# A helical minibinder against a Synergistales nucleoside phosphorylase

The chemical problem at this site is that hydrocarbon, charged side chains and exposed backbone lie side by side across a few strands and loops. A binder has to cover that mixture while compensating each polar group for the water it loses. The target is the pyrimidine/purine nucleoside phosphorylase from Synergistales, and the binder is an 81-residue minibinder that meets it with two helices.

Target sequence: MSEFINSVDVKVKVNIYCDGKVQSRTLRYPDGKTQTLGVYLPGEFEFHSDGPEKVVMTAGAVEVLFPGDKGWRLVETGGCYDVPANTVFKVRCSEISEYICDFL

Starting binder: SGDSLEEQQRRLKLLLRELEALNLKYFPAFGAARRRFKASGGQDEQARREIEEYRAKVEAVQRAQREAAEELEEVEERLAA

Predicted complex (target, then binder):
Amino acid sequence: MSEFINSVDVKVKVNIYCDGKVQSRTLRYPDGKTQTLGVYLPGEFEFHSDGPEKVVMTAGAVEVLFPGDKGWRLVETGGCYDVPANTVFKVRCSEISEYICDFL
Amino acid sequence: SGDSLEEQQRRLKLLLRELEALNLKYFPAFGAARRRFKASGGQDEQARREIEEYRAKVEAVQRAQREAAEELEEVEERLAA
């Protein structure tokens, strides 16, 4: 992955979740597509998706748990997880971890 | 064992609890080894070995959790029948 992303709008207001333990910055591309660059601090978090998402881990590692899963699943740096639309799911991590989330 | 469905259920629930305790031990250890390896600029060979070891342990525990949870679901369906 390139060290820098070029030619994007950066939303000034940061997105803050889970009492500050999860934070992200929204980028908007010329074609109108958006994504977020985010950070998980150590903890366990619950999220609710509106539309489908793809999350790529760029640093650290998390465990994820989706409805119907029989247990948590490890996702390391370089791995990814897909989030279905309208889904409540959980993410936990034990080290500061970084991600890129694409909204599909 | 030839245990009753209730005994099978109890053993599976205990196993799942024990596996989660192991995961809560191994997953943070995996993270700690990763931090040490990164801090060394990739030069800490002991940390690299620990990353591999704990990755394997986390993956093995998570596989066992899925298998046990599937067995428990089947047992509970039979108990409800």
């Amino acid at each position: 992955m390139s060290e820098f992303i070029n030619s994007v709008d950066v939303k000034v207001k940061v997105n803050i979740y889970c009492d500050g333990k999860v934070q992200s910055r929204t980028l908007r591309y010329p074609d109108g597509k958006t994504q977020t660059l985010g950070v998980y601090l150590p903890g366990e978090f619950e999220f609710h998706s509106d539309g489908p998402e793809k999350v790529v881990m760029t640093a650290g590692a998390v465990e994820v748990l989706f409805p119907g899963d029989k247990g948590w699943r490890l996702v390391e740096t370089g791995g990814c997880y897909d989030v279905p639309a309208n889904t409540v799911f959980k993410v936990r991590c034990s080290e500061i971890s970084e991600y890129i989330c694409d909204f599909l | 064992s030839g245990d009753s469905l209730e005994e099978q259920q109890r053993r599976l629930k205990l196993l799942l609890r024990e596996l989660e305790a192991l995961n809560l031990k191994y997953f943070p250890a995996f993270g700690a080894a990763r931090r040490r390896f990164k801090a060394s600029g990739g030069q800490d060979e002991q940390a690299r070995r620990e990353i591999e070891e704990y990755r394997a342990k986390v993956e093995a525990v998570q596989r066992a959790q899925r298998e046990a949870a599937e067995e428990l679901e089947e047992v509970e369906e039979r108990l409800a029948a």

Every structure here is predicted, and every verdict on binding is computed from those models rather than measured. Each trial makes one replacement in the incumbent, the best design so far.

## The central strands and their flanking loops

The first trial puts tyrosine in place of Phe27, on the binder's first helix, and is predicted to weaken binding greatly. Phenylalanine lies against target Ala61, Val62, Glu63, Leu74, Cys93 and Ser94. Tyrosine keeps most of that packing and hydrogen-bonds to the Ala61 backbone, but the backbone hydrogen bond to Ser94 goes, as does some distant packing on target Lys70. Accommodating the hydroxyl probably shifts the binder.

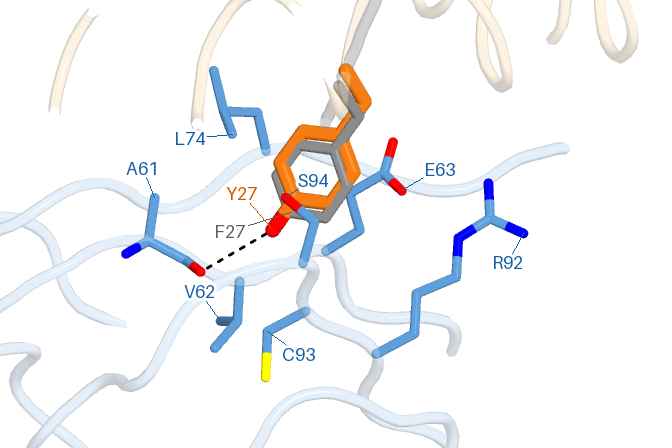
Tyrosine (orange) in place of binder Phe27 (gray), with target residues including Val62, Leu74 and Cys93 in blue. Only one of the repeated predictions is pictured each time, with dashes for its possible hydrogen bonds; the text goes by what most predictions agree on, which may be fewer bonds.

Lysine in place of Gln62, on the second helix, comes out behind in the prediction. Glutamine hydrogen-bonds to target Glu63 and to the backbone of target Trp72 and Leu74. Lysine gains a salt bridge with Glu63 but drops the bond to Leu74. An amide both donates and accepts hydrogen bonds, whereas lysine only donates, which may be the shortfall.

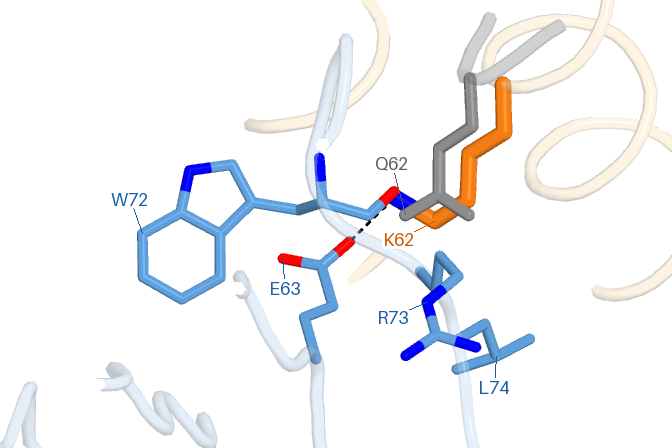
Lysine in place of binder Gln62, with target Glu63, Trp72, Arg73 and Leu74.

With histidine in place of Arg66, a turn further along, predicted binding is essentially unchanged. Either side chain rests against target Lys70, and the incumbent keeps its arginine.

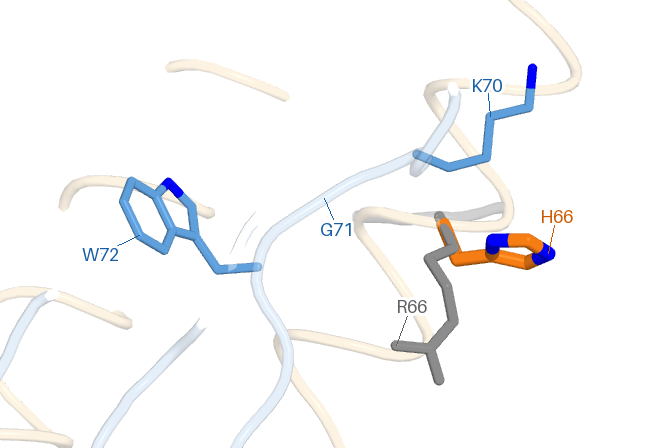
Histidine in place of binder Arg66, with target Lys70, Gly71 and Trp72.

Histidine in place of Arg34, on the first helix, falls far behind in the prediction. Arginine hydrogen-bonds to target Thr77 and the Gly60 backbone, and forms a salt bridge with target Glu95. Histidine only grazes Glu95. Shorter and mostly uncharged, it seems unable to do the same work across these loops.

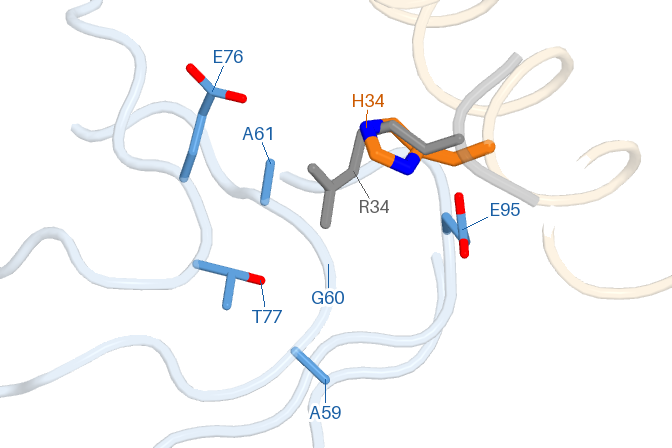
Histidine in place of binder Arg34, with target Gly60, Thr77 and Glu95.

Asparagine in place of Pro28, also on the first helix, is predicted to strengthen binding and is carried forward. Proline sits against target Ser94, which asparagine hardly reaches, and some packing elsewhere is lost, so the contacts do not explain the gain. A plausible cause lies in the backbone: proline lacks the amide hydrogen that a helix uses, and removing it may relax the segment carrying binder Phe27.

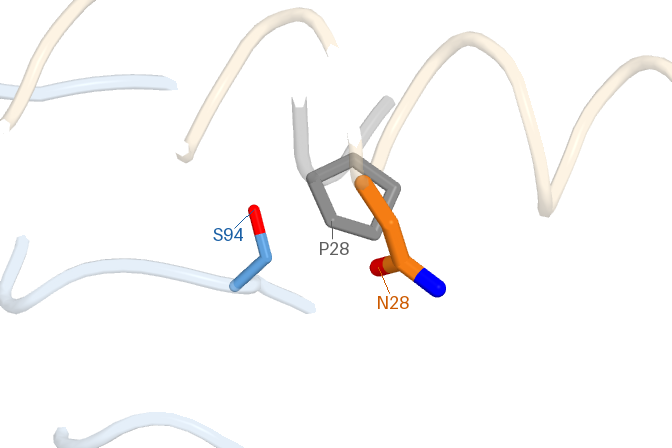
Asparagine in place of binder Pro28, beside target Ser94.

## Leu74 and the neighbouring glutamates of the target

Asparagine in place of Arg55, on the second helix, is predicted to weaken binding. Arginine lies along target Glu76 and pairs with its charge, while asparagine offers just a neutral hydrogen bond. Binder Phe30 also loses its hold on target Leu74 and Glu76. Both length and charge appear useful here.

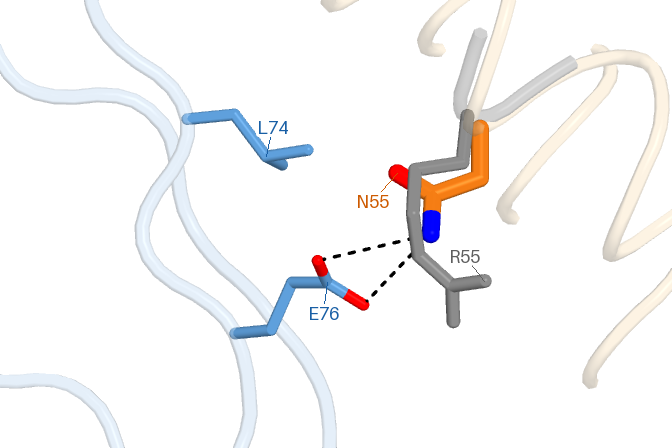
Asparagine in place of binder Arg55, with target Leu74 and Glu76.

The next trial, glutamate in place of Phe27, comes out far behind in the prediction. The ring covers target Val62, Leu74 and Cys93, but the variant cannot be placed reliably, so its contacts are unknown. A carboxylate would presumably be costly to bury on that nonpolar patch, especially beside target Glu63.

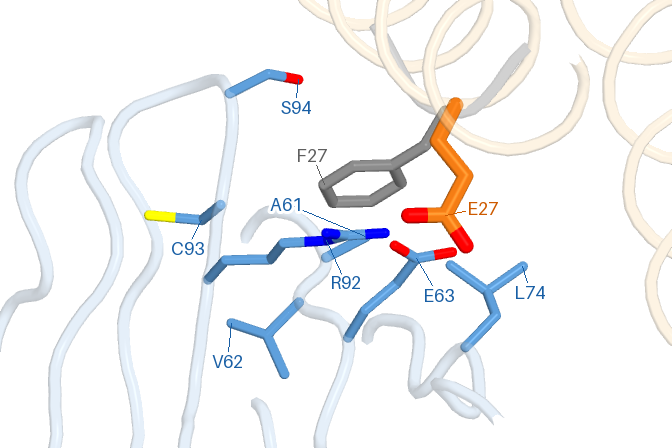
Glutamate in place of binder Phe27, laid onto the earlier design's pose, with target Val62, Glu63, Leu74 and Cys93.

Glycine in place of Asn23, on the first helix, weakens predicted binding. Asparagine's hydrogen bond to target Glu63 disappears, and glycine makes no lasting contact. Other binder residues pick up contacts with target Trp72 and Arg92 without making up the difference. Glycine's flexibility may also loosen the helix.

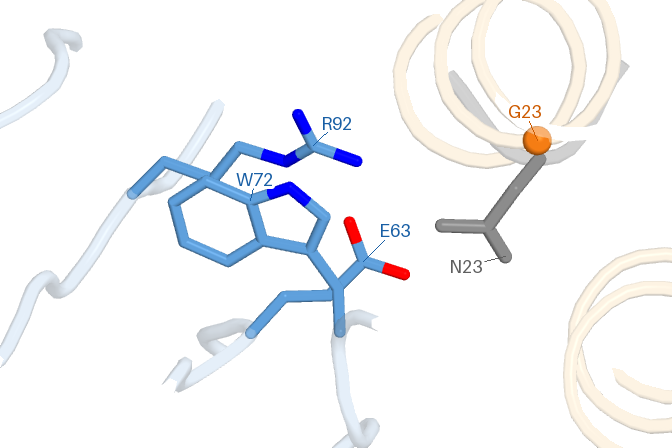
Glycine in place of binder Asn23, with target Glu63, Trp72 and Arg92.

Leucine in place of Glu59, on the second helix, comes out ahead in the prediction and joins the incumbent. The glutamate sits close to target Glu76, acid against acid, whereas leucine settles against target Leu74. Relief of repulsion and added nonpolar packing probably both help, though this trial cannot separate them.

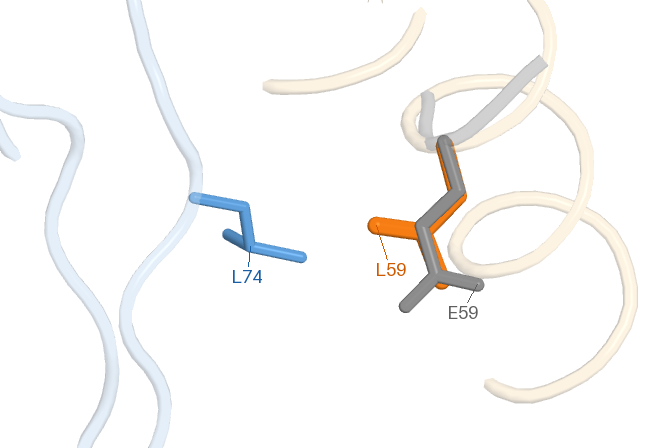
Leucine in place of binder Glu59, beside target Leu74.

## From the target's Lys70 loop to Glu63

Phenylalanine in place of Gln65, on the second helix, is predicted to strengthen binding, and the incumbent takes it on. Glutamine only skims the target loop from Lys70 to Trp72; the ring lies against Lys70 and Gly71. A lysine's methylenes and a glycine's unshielded backbone plausibly make a good shelf for a flat ring. Binder Phe27 also regains its backbone hydrogen bond to target Ser94, and binder Glu70 its packing against target Lys70.

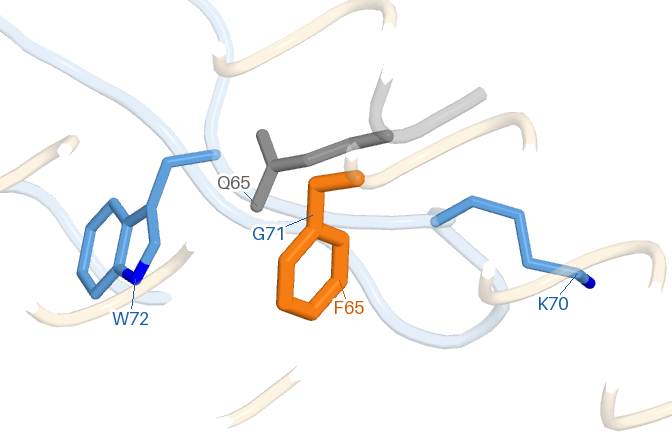
Phenylalanine in place of binder Gln65, with target Lys70, Gly71 and Trp72.

With asparagine in place of Gln62, the design comes out behind in the prediction. The shorter amide still bonds to target Glu63 and the Trp72 backbone, but loses the Leu74 backbone bond and the packing against Trp72 and Arg73. The salt bridge from binder Glu20 to target Arg92 goes too. Lysine misses the same Leu74 bond, suggesting that this position needs glutamine's length as well as its amide.

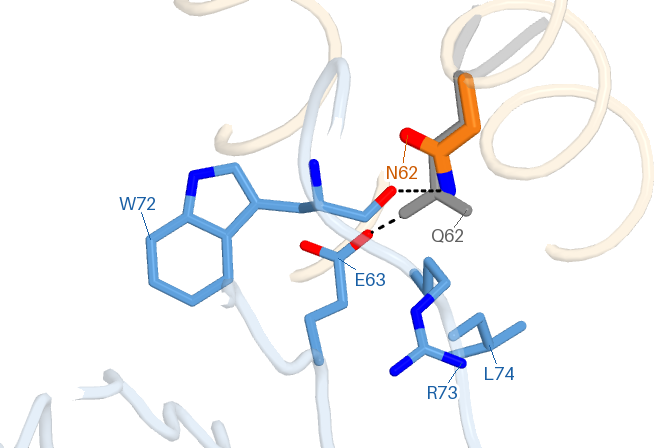
Asparagine in place of binder Gln62, with target Glu63, Trp72, Arg73 and Leu74.

Serine in place of Asn23 is predicted to weaken binding. It merely brushes target Glu63 and Arg92, and the hydrogen bond to Glu63 is lost, as with glycine. The hydroxyl is a suitable donor but apparently sits on too short a side chain.

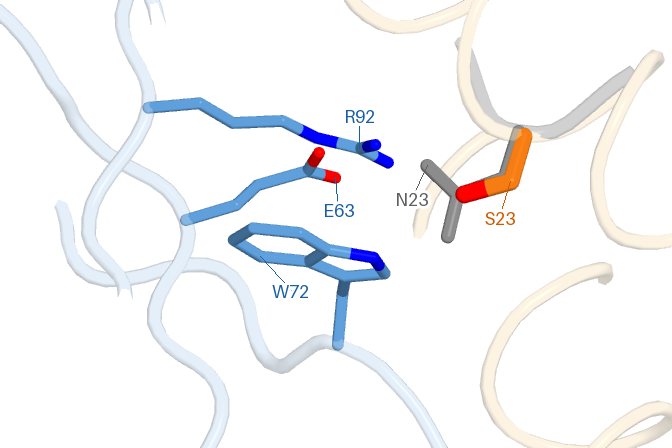
Serine in place of binder Asn23, with target Glu63, Trp72 and Arg92.

Arginine in place of Val58, on the second helix, sharply weakens predicted binding. Valine simply rests on target Leu74. Arginine keeps that contact and adds a salt bridge to target Glu63 and a hydrogen bond to the Trp72 backbone. However, binder Gln62 loses its own bond to Glu63, and binder Arg55 and Leu59 lose packing. The long side chain seems to win its contacts by crowding its neighbours.

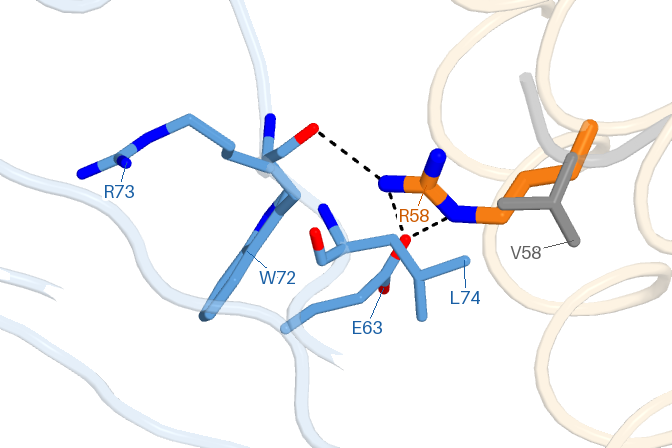
Arginine in place of binder Val58, with target Glu63, Trp72 and Leu74.

Tryptophan in place of Asn23 comes out far behind in the prediction. It retains a hydrogen bond to target Glu63 and adds packing against Glu63, Gly71 and Trp72. Yet binder Val58 and Leu59 come away from target Leu74, and binder Glu20 loses its salt bridge to target Arg92. Taken with glycine and serine, this suggests a need for a donor that reaches Glu63 without disturbing the surrounding fit.

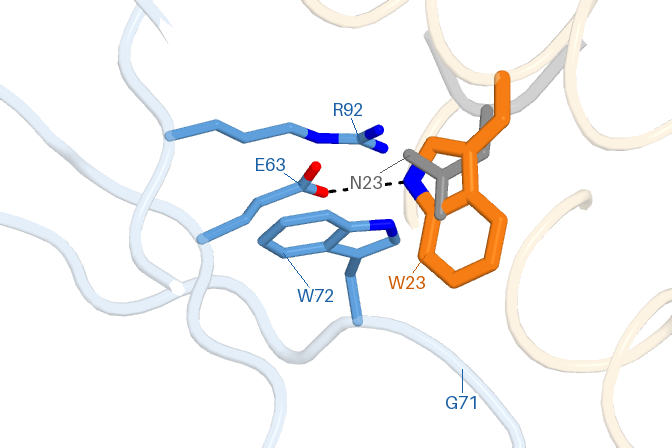
Tryptophan in place of binder Asn23, with target Glu63, Gly71, Trp72 and Arg92.

Glutamine in place of Arg66 leaves the prediction about level, so arginine stays. Like arginine and histidine, glutamine leans on target Lys70, a contact that appears to have little need of a particular charge or shape.

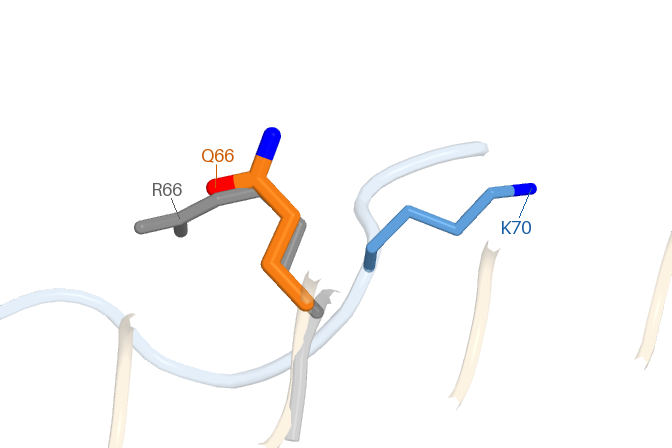
Glutamine in place of binder Arg66, beside target Lys70.

## The target's Val62 patch, Glu76 and the Ser94 loop

Glutamate in place of Phe27, now tried in the incumbent carrying Leu59 and Phe65, is again predicted to weaken binding greatly. Phenylalanine spans target Val62, Glu63, Leu74 and Arg92 through Ser94, while the variant has no dependable docking arrangement. The gains on the second helix apparently cannot offset trading this ring for a charge.

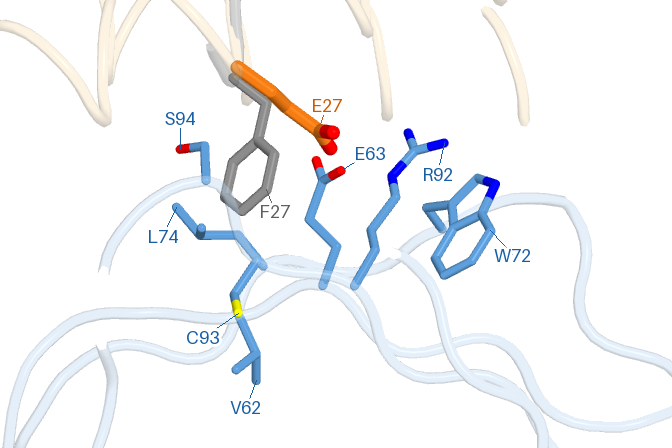
Glutamate in place of binder Phe27, laid onto the earlier design's pose, with target Val62, Leu74, Arg92 and Cys93.

Valine in place of Arg55 lands far behind in the prediction. The salt bridge and packing with target Glu76 vanish, valine finds no consistent partner, and binder Arg34 stops packing against target Gly60. Asparagine, in an earlier incumbent, keeps a hydrogen bond and costs less, which fits the idea that engaging Glu76 is what matters.

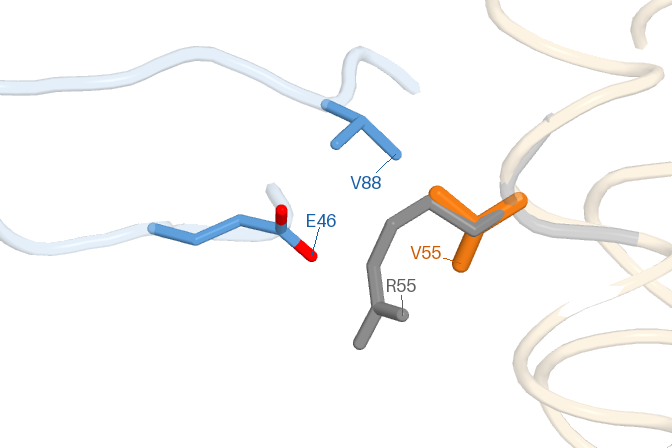
Valine in place of binder Arg55, with the old binder laid onto the new pose and target Glu46 and Val88 drawn.

Tyrosine in place of Arg35, on the first helix, makes little difference to predicted binding and is not kept. Arginine hydrogen-bonds to the backbone of target Ser94 and lies against Glu95; tyrosine makes no persistent contact. Binder Lys38 forms a new salt bridge with target Glu95, which may compensate.

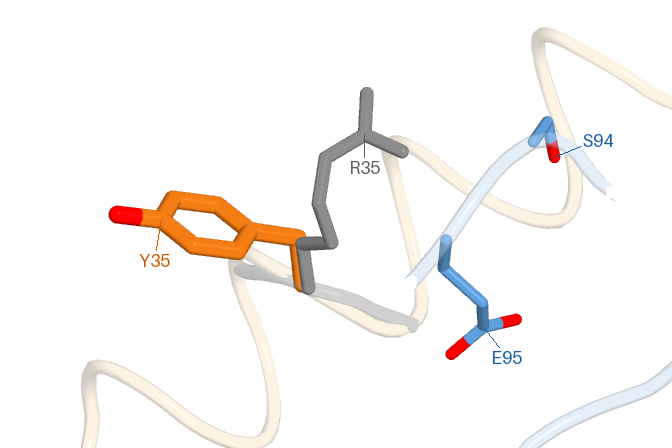
Tyrosine in place of binder Arg35, with target Ser94 and Glu95.

Leucine in place of Asn28 comes out about even in the prediction, and asparagine remains. Both make only glancing contact with target Ser94. That such different side chains fare alike supports the inference that the earlier gain comes from removing proline.

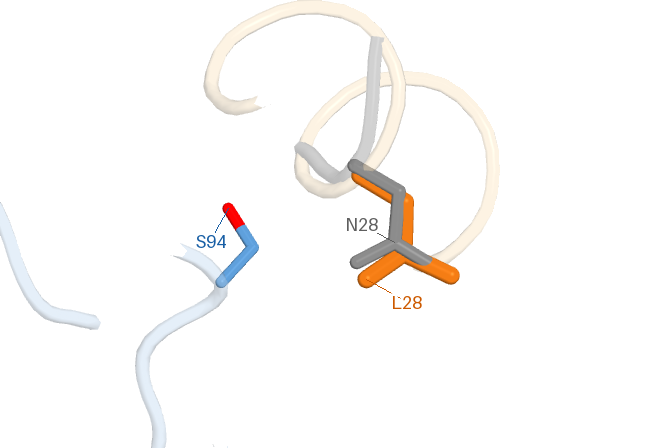
Leucine in place of binder Asn28, beside target Ser94.

## The whole interface

The best design carries asparagine in place of Pro28, leucine in place of Glu59 and phenylalanine in place of Gln65. It comes out far ahead of the start in the prediction, with a confidently modelled interface.

Final binder: SGDSLEEQQRRLKLLLRELEALNLKYFNAFGAARRRFKASGGQDEQARREIEEYRAKVLAVQRAFREAAEELEEVEERLAA

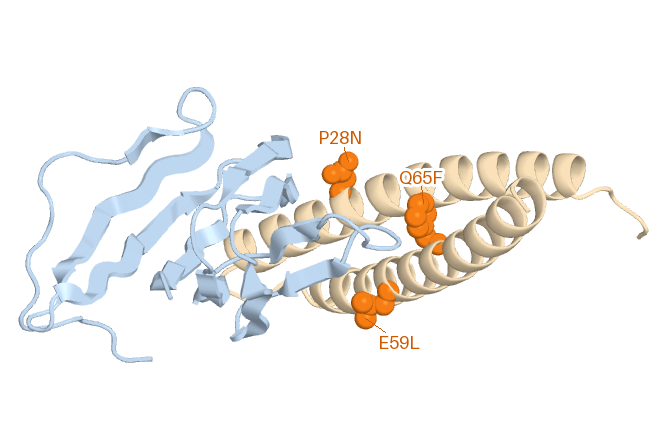
The final complex, with the target pale blue, the binder pale orange and the side chains that differ from the start as orange spheres.

On the binder's first helix, the predictions favor phenylalanine at position 27, over target Val62, Leu74 and Cys93. Flanking it, they favor a compact amide at 23 for target Glu63, a long cation at 34 for target Glu95, and a residue that keeps its backbone amide hydrogen at 28.

On the second helix, they favor arginine at 55 for target Glu76, modest aliphatic side chains at 58 and 59 around target Leu74, glutamine at 62 for target Glu63 and the nearby backbone, and an aromatic ring at 65 against target Lys70 and Gly71. Binder positions 35 and 66 tolerate the replacements tried.

The predictions count against a hydroxyl or negative charge at binder position 27, proline at 28, an acid at 59, and polar side chains too short to reach their partners. They also disfavor bulk at 23 and 58, where new contacts come at the expense of existing ones.